Side-chain substitutions in a minibinder against a tetratricopeptide repeat protein

The starting design is a 66-residue minibinder that rests its second, third and fourth helices against a largely helical surface of a tetratricopeptide repeat protein. All structures and effects described here are computed, not measured, and each effect reflects how a predicted interface is rated.

The target sequence, possibly one domain of the protein, is MYQESLKISKELGDRSGIVRTLWQMGQIFQEKGNYKEALRCYHNASAIFYELDLPYKDLAGRLIAALKEEIGDALFDKYYEEVTADE

The starting binder is VNVSKLSRRERRALFRAAFEKLLREYPGYFRPYRDNFEELVEDFAPDRSPATERLLERLIENFLAF

Predicted complex (target, then binder):
């Protein structure tokens, strides 16, 4: 009983940590100019964020919007197609 | 662990160990970044921006929280 409840709590905590980790990996890639990998990080983090139904704002979604403004629609759309095609 | 007290080599080793652990435990989430991992680690080079340094320190702290 405790074992199962503890396992569920750990899994939720780990997934929140994964979201945070992907945000930060993406910001490093963005600082390096690797915009495709930055977008991949943010996209995957946002997907997990919504799976968990987290009670706060989706930071990765906001970082995606900011990235689009930084690189422009044409390059953003290219990378978005590449990232989503890779799965 | 106080990441700001670690040497660059120690931070790199810790980052690599933590990322390898995440690859084993969460391969679906981190496998896409395996080939780019060395690019992230190479940002510990001497000329990195202060912003990048702060991001790397925070990333290591998040790895340790698992």
């Amino acid at each position: 009983m405790y074992q199962e409840s503890l396992k569920i709590s750990k899994e939720l905590g780990d997934r929140s940590g994964i979201v945070r980790t992907l945000w930060q990996m993406g910001q490093i890639f963005q600082e390096k100019g690797n915009y495709k990998e930055a977008l991949r990080c943010y996209h995957n983090a946002s997907a997990i964020f919504y799976e968990l139904d987290l009670p706060y704002k989706d930071l990765a979604g906001r970082l995606i919007a900011a990235l689009k403004e930084e690189i422009g629609d044409a390059l953003f759309d290219k990378y978005y197609e590449e990232v989503t095609a890779d799965e | 662990v106080n990441v700001s007290k670690l040497s660059r080599r120690e931070r790199r080793a810790l980052f690599r160990a933590a990322f390898e652990k995440l690859l084993r435990e969460y391969p679906g989430y981190f496998r896409p970044y395996r080939d780019n991992f060395e690019e992230l680690v190479e940002d510990f080079a001497p000329d990195r921006s202060p912003a990048t340094e702060r991001l790397l320190e925070r990333l290591i702290e998040n790895f340790l929280a698992f």

Residues belong to the binder unless marked as the target's. At the center of the interface, Phe30, Leu40 and Leu59 cover a mostly nonpolar strip formed by target Ile18, Thr21, Met25, Ile28 and Phe29, with Tyr29 and Tyr33 packed alongside. At one end, Tyr26 hydrogen-bonds to target Asp14, and at the other, Asp43 forms a salt bridge with target Lys32. This design is the initial baseline, and substitutions carry forward only when a candidate replaces the baseline.

The first candidate changes arginine 58 to histidine and asparagine 62 to arginine, giving a predicted gain. Both lie in helix 4. Arg58 only grazes target Gln24, whereas the compact His58 ring settles against target Gly17, Arg20 and Thr21, hydrogen-bonding to the glycine backbone and the threonine. Position 62 trades contacts with target Arg20 and Gln24 for a hydrogen bond to the backbone of target Gly13. Either substitution could be responsible, and both enter the baseline.

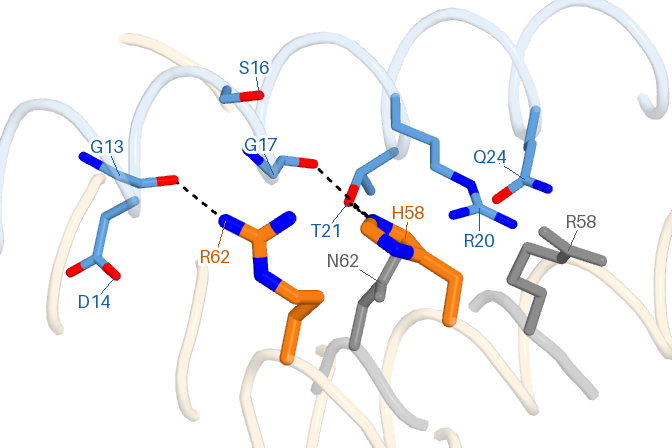
Arginine 58 to histidine and asparagine 62 to arginine near target Gly13, Gly17, Arg20 and Thr21, with old side chains gray, new ones orange and target residues blue. In every panel, a dashed line is a polar contact in that particular model; the text goes by what most predictions agree on, which may be fewer bonds.

Changing proline 32 to threonine, glutamate 42 to aspartate, aspartate 43 to tryptophan and arginine 62 to glutamine produces a large predicted loss. In the baseline, Glu42 and Asp43 of helix 3 both pair with target Lys32. Shortening one acid and replacing the other with a bulky ring may disrupt that pairing, but the candidate cannot be placed reliably, so its contacts are unknown.

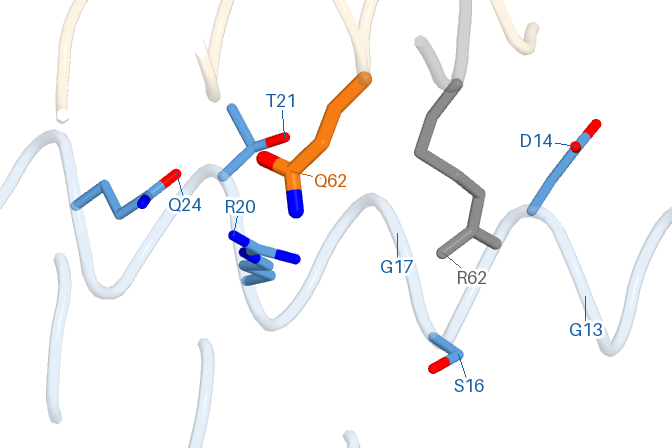
Arginine 62 to glutamine, overlaid on the baseline pose near target Gly13 and Gly17.

With phenylalanine 30 to isoleucine and threonine 52 to serine, the modelled interaction gets much weaker, and no dependable pose emerges. Phe30 in helix 2 spans target Ile18, Thr21, Leu22 and Met25, while Thr52 touches target Ile28. A smaller, branched isoleucine plausibly fails to fill the ring's place, although its effect is not isolated.

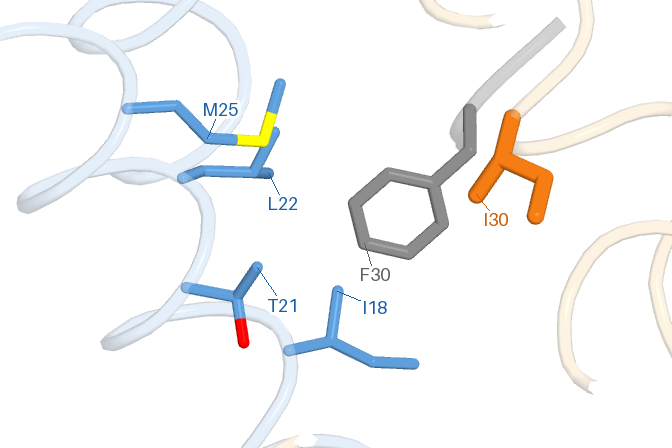
Phenylalanine 30 to isoleucine, overlaid on the baseline pose beside target Ile18, Thr21, Leu22 and Met25.

The pairing of glutamate 42 to phenylalanine with leucine 55 to isoleucine is predicted to be deleterious. Phe42 gives up the salt bridge to target Lys32 and finds no lasting partner. In helix 4, Ile55 keeps target Gln24 and Ile28 but exchanges target Thr21 for Gln27, and His58 loses its hold on target Gly17 and Arg20. Branching near the backbone may alter how this helix sits.

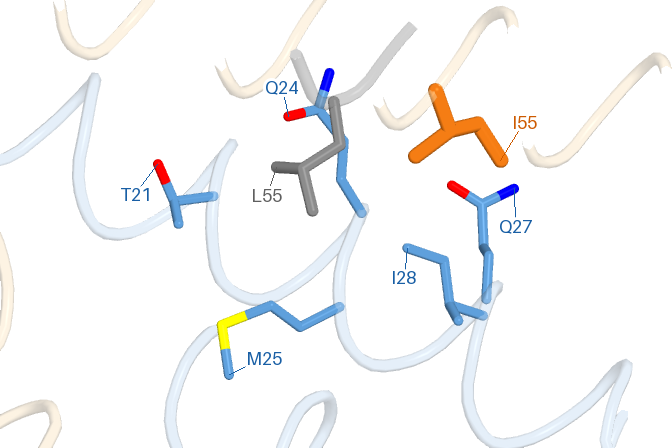
Leucine 55 to isoleucine among target Thr21, Gln24, Gln27 and Ile28.

Substituting phenylalanine 19 to glutamate and tyrosine 29 to glutamine greatly weakens the modelled interaction and leaves the binder's placement uncertain. Tyr29 in helix 2 lies on target Ile18 and Ile48 and hydrogen-bonds to target Arg15, a double role that glutamine may fill poorly. Phe19 hardly reaches target Met25, so a charge there might instead disturb the binder's own packing.

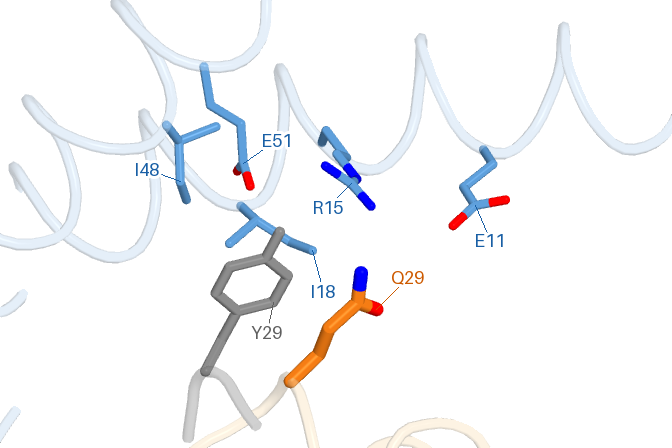
Tyrosine 29 to glutamine, overlaid on the baseline pose near target Arg15, Ile18 and Ile48.

Glutamate 39 to asparagine, together with proline 46 to alanine, is predicted to be beneficial. The local contacts do not explain this: Asn39 gives up the glutamate's contacts with target Phe29, Lys32 and Asn34, and position 46 has no persistent partner before or after. Removing proline may regularize helix 3. Farther away, Leu22 now meets target Ile18, and Tyr29 leans on target Arg15. Both substitutions join the baseline.

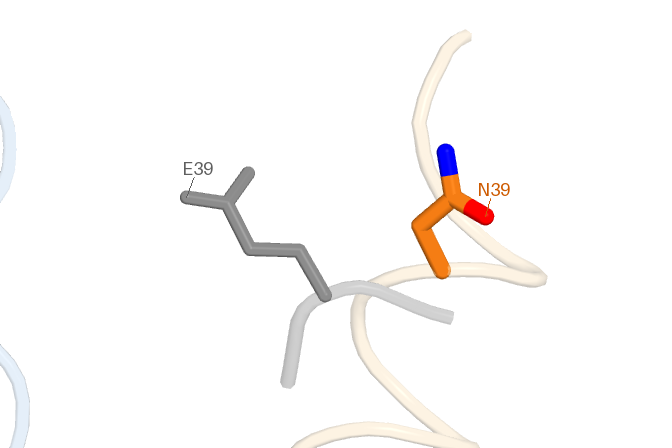
Glutamate 39 to asparagine, with no target residue close enough to draw.

Combining leucine 22 to alanine with tyrosine 26 to histidine brings a large predicted loss. Both original side chains cover target Ile18, and Tyr26 also bonds to target Asp14. The binder now adopts a different pose, with Ala22 disengaged and His26 brushing target Lys32 at the opposite end of the site. Shrinking both neighbors may remove packing that orients the binder.

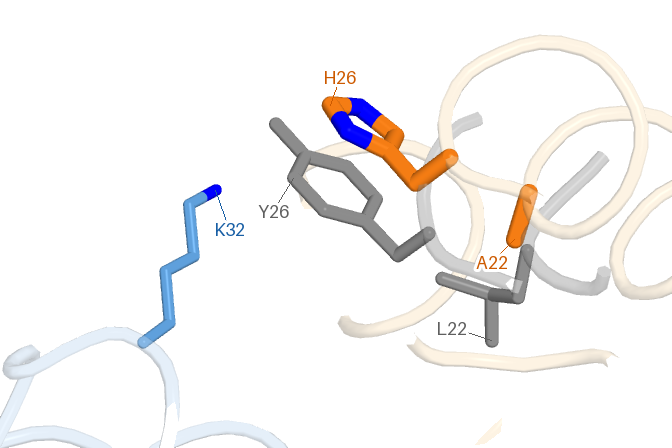
Leucine 22 to alanine and tyrosine 26 to histidine, shown with target Lys32.

The candidate carrying glutamate 20 to serine and glutamate 61 to arginine is predicted to be neutral. Position 20 in helix 1 stays out of contact. Arg61 brings a positive charge close to target Arg20, with no evident net penalty, and neither substitution is kept.

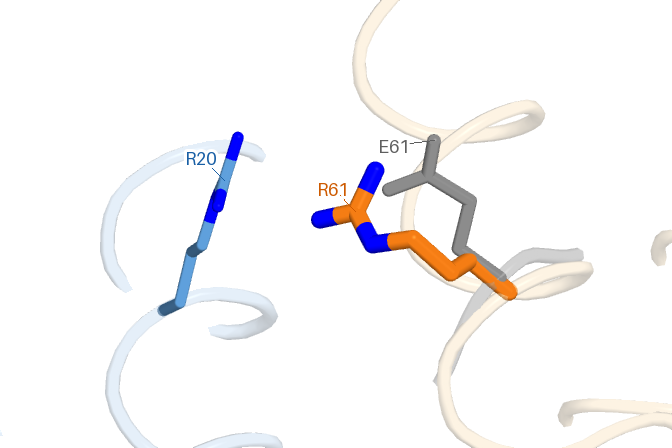
Glutamate 61 to arginine beside target Arg20.

Tyrosine 26 to histidine, now with leucine 40 to isoleucine, leaves the modelled interaction about the same, and the baseline stands. From its loop, His26 reproduces the tyrosine's hydrogen bond to target Asp14 and its packing against target Ile18. Ile40 retains target Phe29 but loses target Met25. Histidine is thus tolerated here, suggesting that its earlier loss arises from Ala22 or from that particular combination.

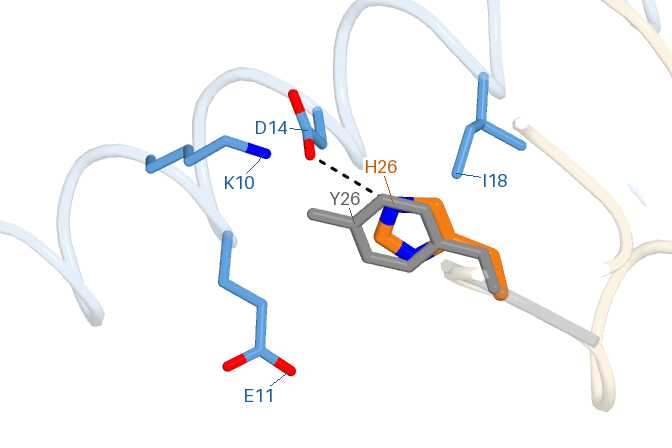
Tyrosine 26 to histidine near target Asp14 and Ile18.

Together, tyrosine 26 to methionine, phenylalanine 30 to isoleucine, alanine 51 to serine and leucine 59 to alanine are predicted to be strongly deleterious. Ile30 and Ala59 both withdraw from the surface around target Thr21, and Met26 touches target Ile18 and Ile48 without bonding to target Asp14. A new hydrogen bond from Ser51 to target Glu31 apparently cannot compensate for the thinner central packing.

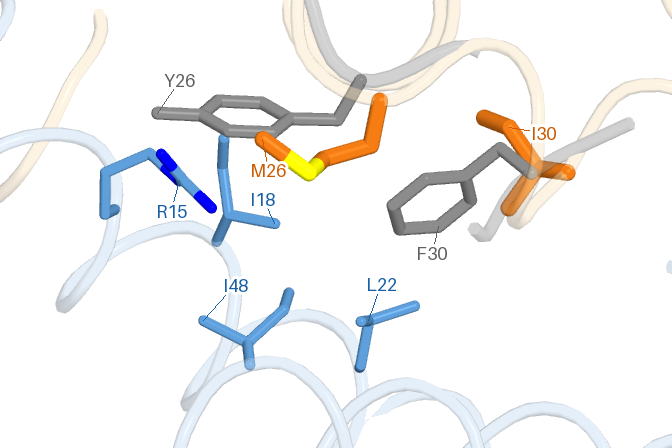
Tyrosine 26 to methionine and phenylalanine 30 to isoleucine, with target Ile18, Leu22 and Ile48.

Changing alanine 17 to arginine and arginine 62 back to asparagine has essentially no predicted effect, so neither is adopted. Position 17 remains clear of the target, and Asn62 gives up the arginine's contacts with target Gly13 and Gly17. Those contacts therefore appear dispensable in this baseline.

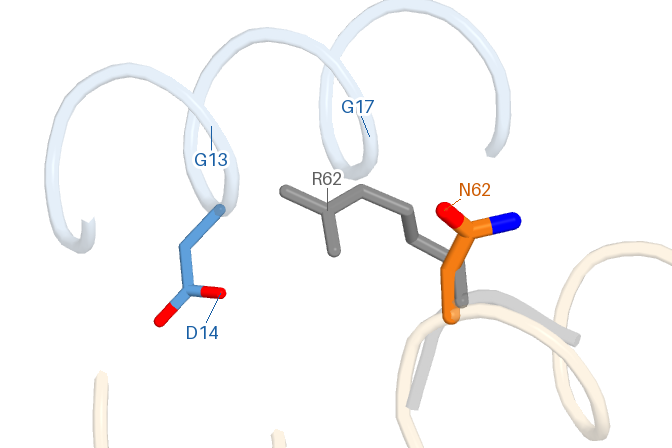
Arginine 62 to asparagine near target Gly13, Asp14 and Gly17.

With tyrosine 26 to lysine, aspartate 47 to tryptophan, threonine 52 to isoleucine and arginine 54 to glutamine, the modelled interaction gets weaker. Lys26 still reaches target Ile18 but, despite its complementary charge, does not engage target Asp14. Trp47 replaces a loop salt bridge to target Lys32 with packing against that lysine and target Ile28. Positions 52 and 54 keep their partners, so the lost polar links are a plausible cause.

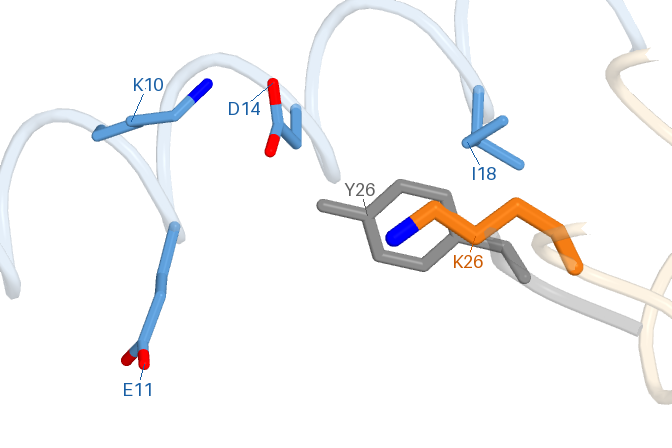
Tyrosine 26 to lysine near target Asp14 and Ile18.

A candidate combining tyrosine 26 to methionine, arginine 54 to glycine, leucine 55 to tyrosine and arginine 62 to glutamate shows a large predicted loss. Tyr55 preserves the leucine's contacts and adds a hydrogen bond to the backbone of target Thr21. However, Met26 loses target Asp14, Glu62 leaves target Gly13 and Gly17, and Gly54 may destabilize helix 4. These contributions cannot be separated.

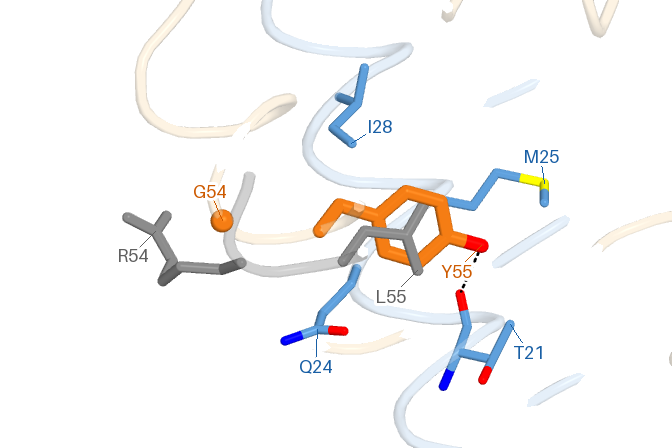
Leucine 55 to tyrosine and arginine 54 to glycine, with target Thr21, Gln24, Met25 and Ile28.

Threonine 52 to glycine and histidine 58 to aspartate are jointly predicted to be neutral and are not retained. Gly52 largely releases target Ile28, which Ala51 now covers. Asp58 merely skims target Gln24, forfeiting the histidine's hydrogen bonds to target Gly17 and Thr21. Even a well-connected side chain can therefore be replaceable, which its contacts alone would not suggest.

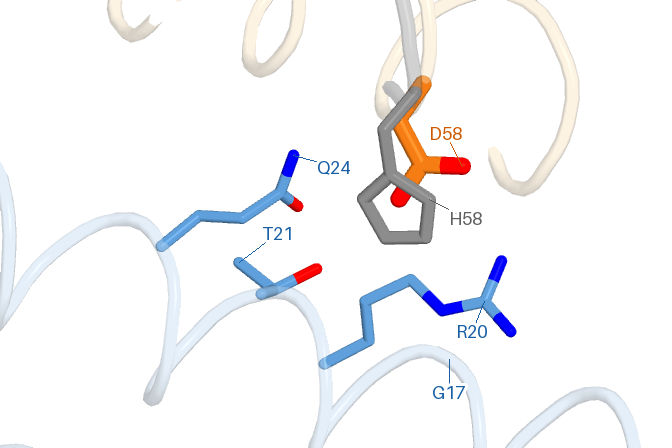
Histidine 58 to aspartate near target Gly17, Arg20, Thr21 and Gln24.

Tyrosine 29 to serine, paired with histidine 58 to tyrosine, makes the modelled interaction much weaker. Ser29 keeps target Ile48 but loses target Ile18 and the hydrogen bonds to target Arg15 and Glu51. Tyr58 touches only target Arg20, and Tyr26 separates from target Asp14. Because position 58 tolerates losing its contacts, removal of the Tyr29 ring is the likelier cause, though the bulk of Tyr58 may contribute.

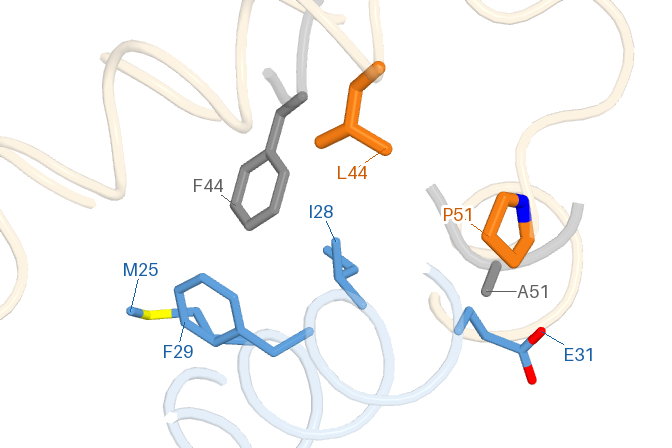
Histidine 58 to tyrosine near target Gly17, Arg20 and Thr21.

The set of phenylalanine 44 to leucine, alanine 51 to proline, leucine 55 to serine and phenylalanine 63 to aspartate is predicted to be strongly deleterious, with no trustworthy pose. In the baseline, Phe44 and Leu55 share target Met25 and Ile28, and Phe63 lies over target Asp14, Gly17 and Ile18. Reduced nonpolar surface, a helical proline and an acid near target Asp14 could each do harm.

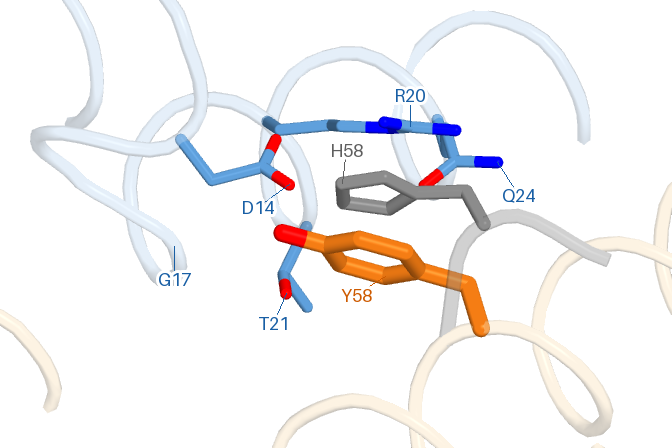
Phenylalanine 44 to leucine and alanine 51 to proline, with target Met25, Ile28, Phe29 and Glu31.

Changing phenylalanine 44 to histidine, serine 49 to arginine, arginine 54 to leucine and leucine 55 to lysine gives a large predicted loss. The new arrangement is too uncertain to assign contacts. Ser49 and Arg54 are peripheral in the baseline, so a reasonable inference is that polar His44 and charged Lys55 are poorly suited to target Met25 and Ile28.

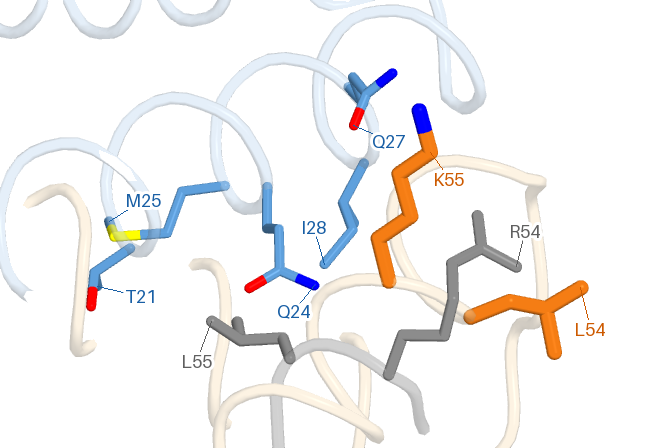
Leucine 55 to lysine and arginine 54 to leucine, overlaid on the baseline pose near target Gln24, Met25 and Ile28.

With tyrosine 26 to histidine, proline 32 to glycine, tyrosine 33 to leucine and aspartate 35 to glutamate, the modelled interaction gets stronger. His26 keeps target Ile18 without bonding to target Asp14, and Leu33 keeps target Met25 while releasing target Cys41. Gly32 and Glu35 make little or no contact. Nearby, Arg31 now hydrogen-bonds to the backbone of target Asp86, and the Tyr29 backbone bonds to target Asn44. Helix 2 may be settling differently, though no single substitution can be credited. All four are carried forward.

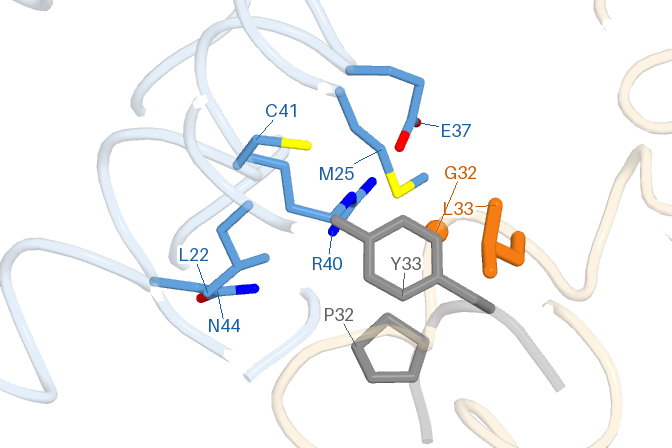
Tyrosine 33 to leucine and proline 32 to glycine, with target Met25, Arg40, Cys41 and Asn44.

This candidate is the best overall and represents a large predicted gain over the starting design. Its sequence is VNVSKLSRRERRALFRAAFEKLLREHPGYFRGLRENFENLVEDFAADRSPATERLLEHLIERFLAF

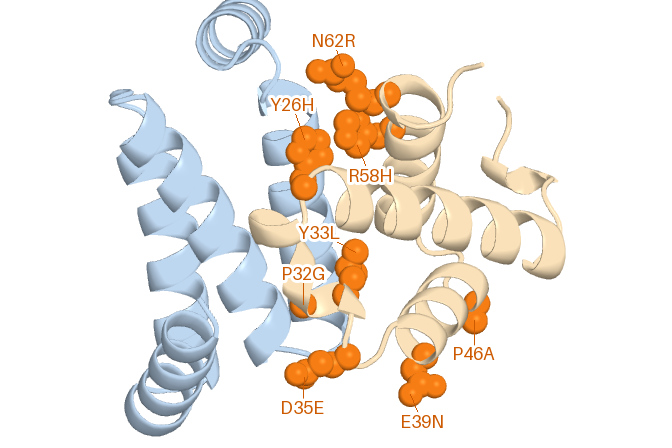
The whole final complex, with the target pale blue, the binder pale orange and side chains that differ from the start as orange spheres.

For this target, the predictions favor broad nonpolar coverage of the strip from target Ile18 to Phe29. That means aromatic rings at binder positions 30 and 44, leucine at 55, and a tyrosine at 29 that covers target Ile18 and Ile48 while bonding to target Arg15 and Glu51. Every candidate altering one of these shows a predicted loss, although always alongside other substitutions. Position 26 appears best served by a polar aromatic, tyrosine or histidine, against target Ile18, and positions 43 and 47 by acids facing target Lys32.

Positions 58 and 62 allow more variety, leucine suffices at 33, and replacing the helical prolines at 46 and 32 with alanine and glycine, respectively, accompanies predicted gains. The predictions disfavor candidates that shrink or charge the central nonpolar side chains, trim Leu22 and Tyr26 together, or exchange the acids around target Lys32 for bulky rings.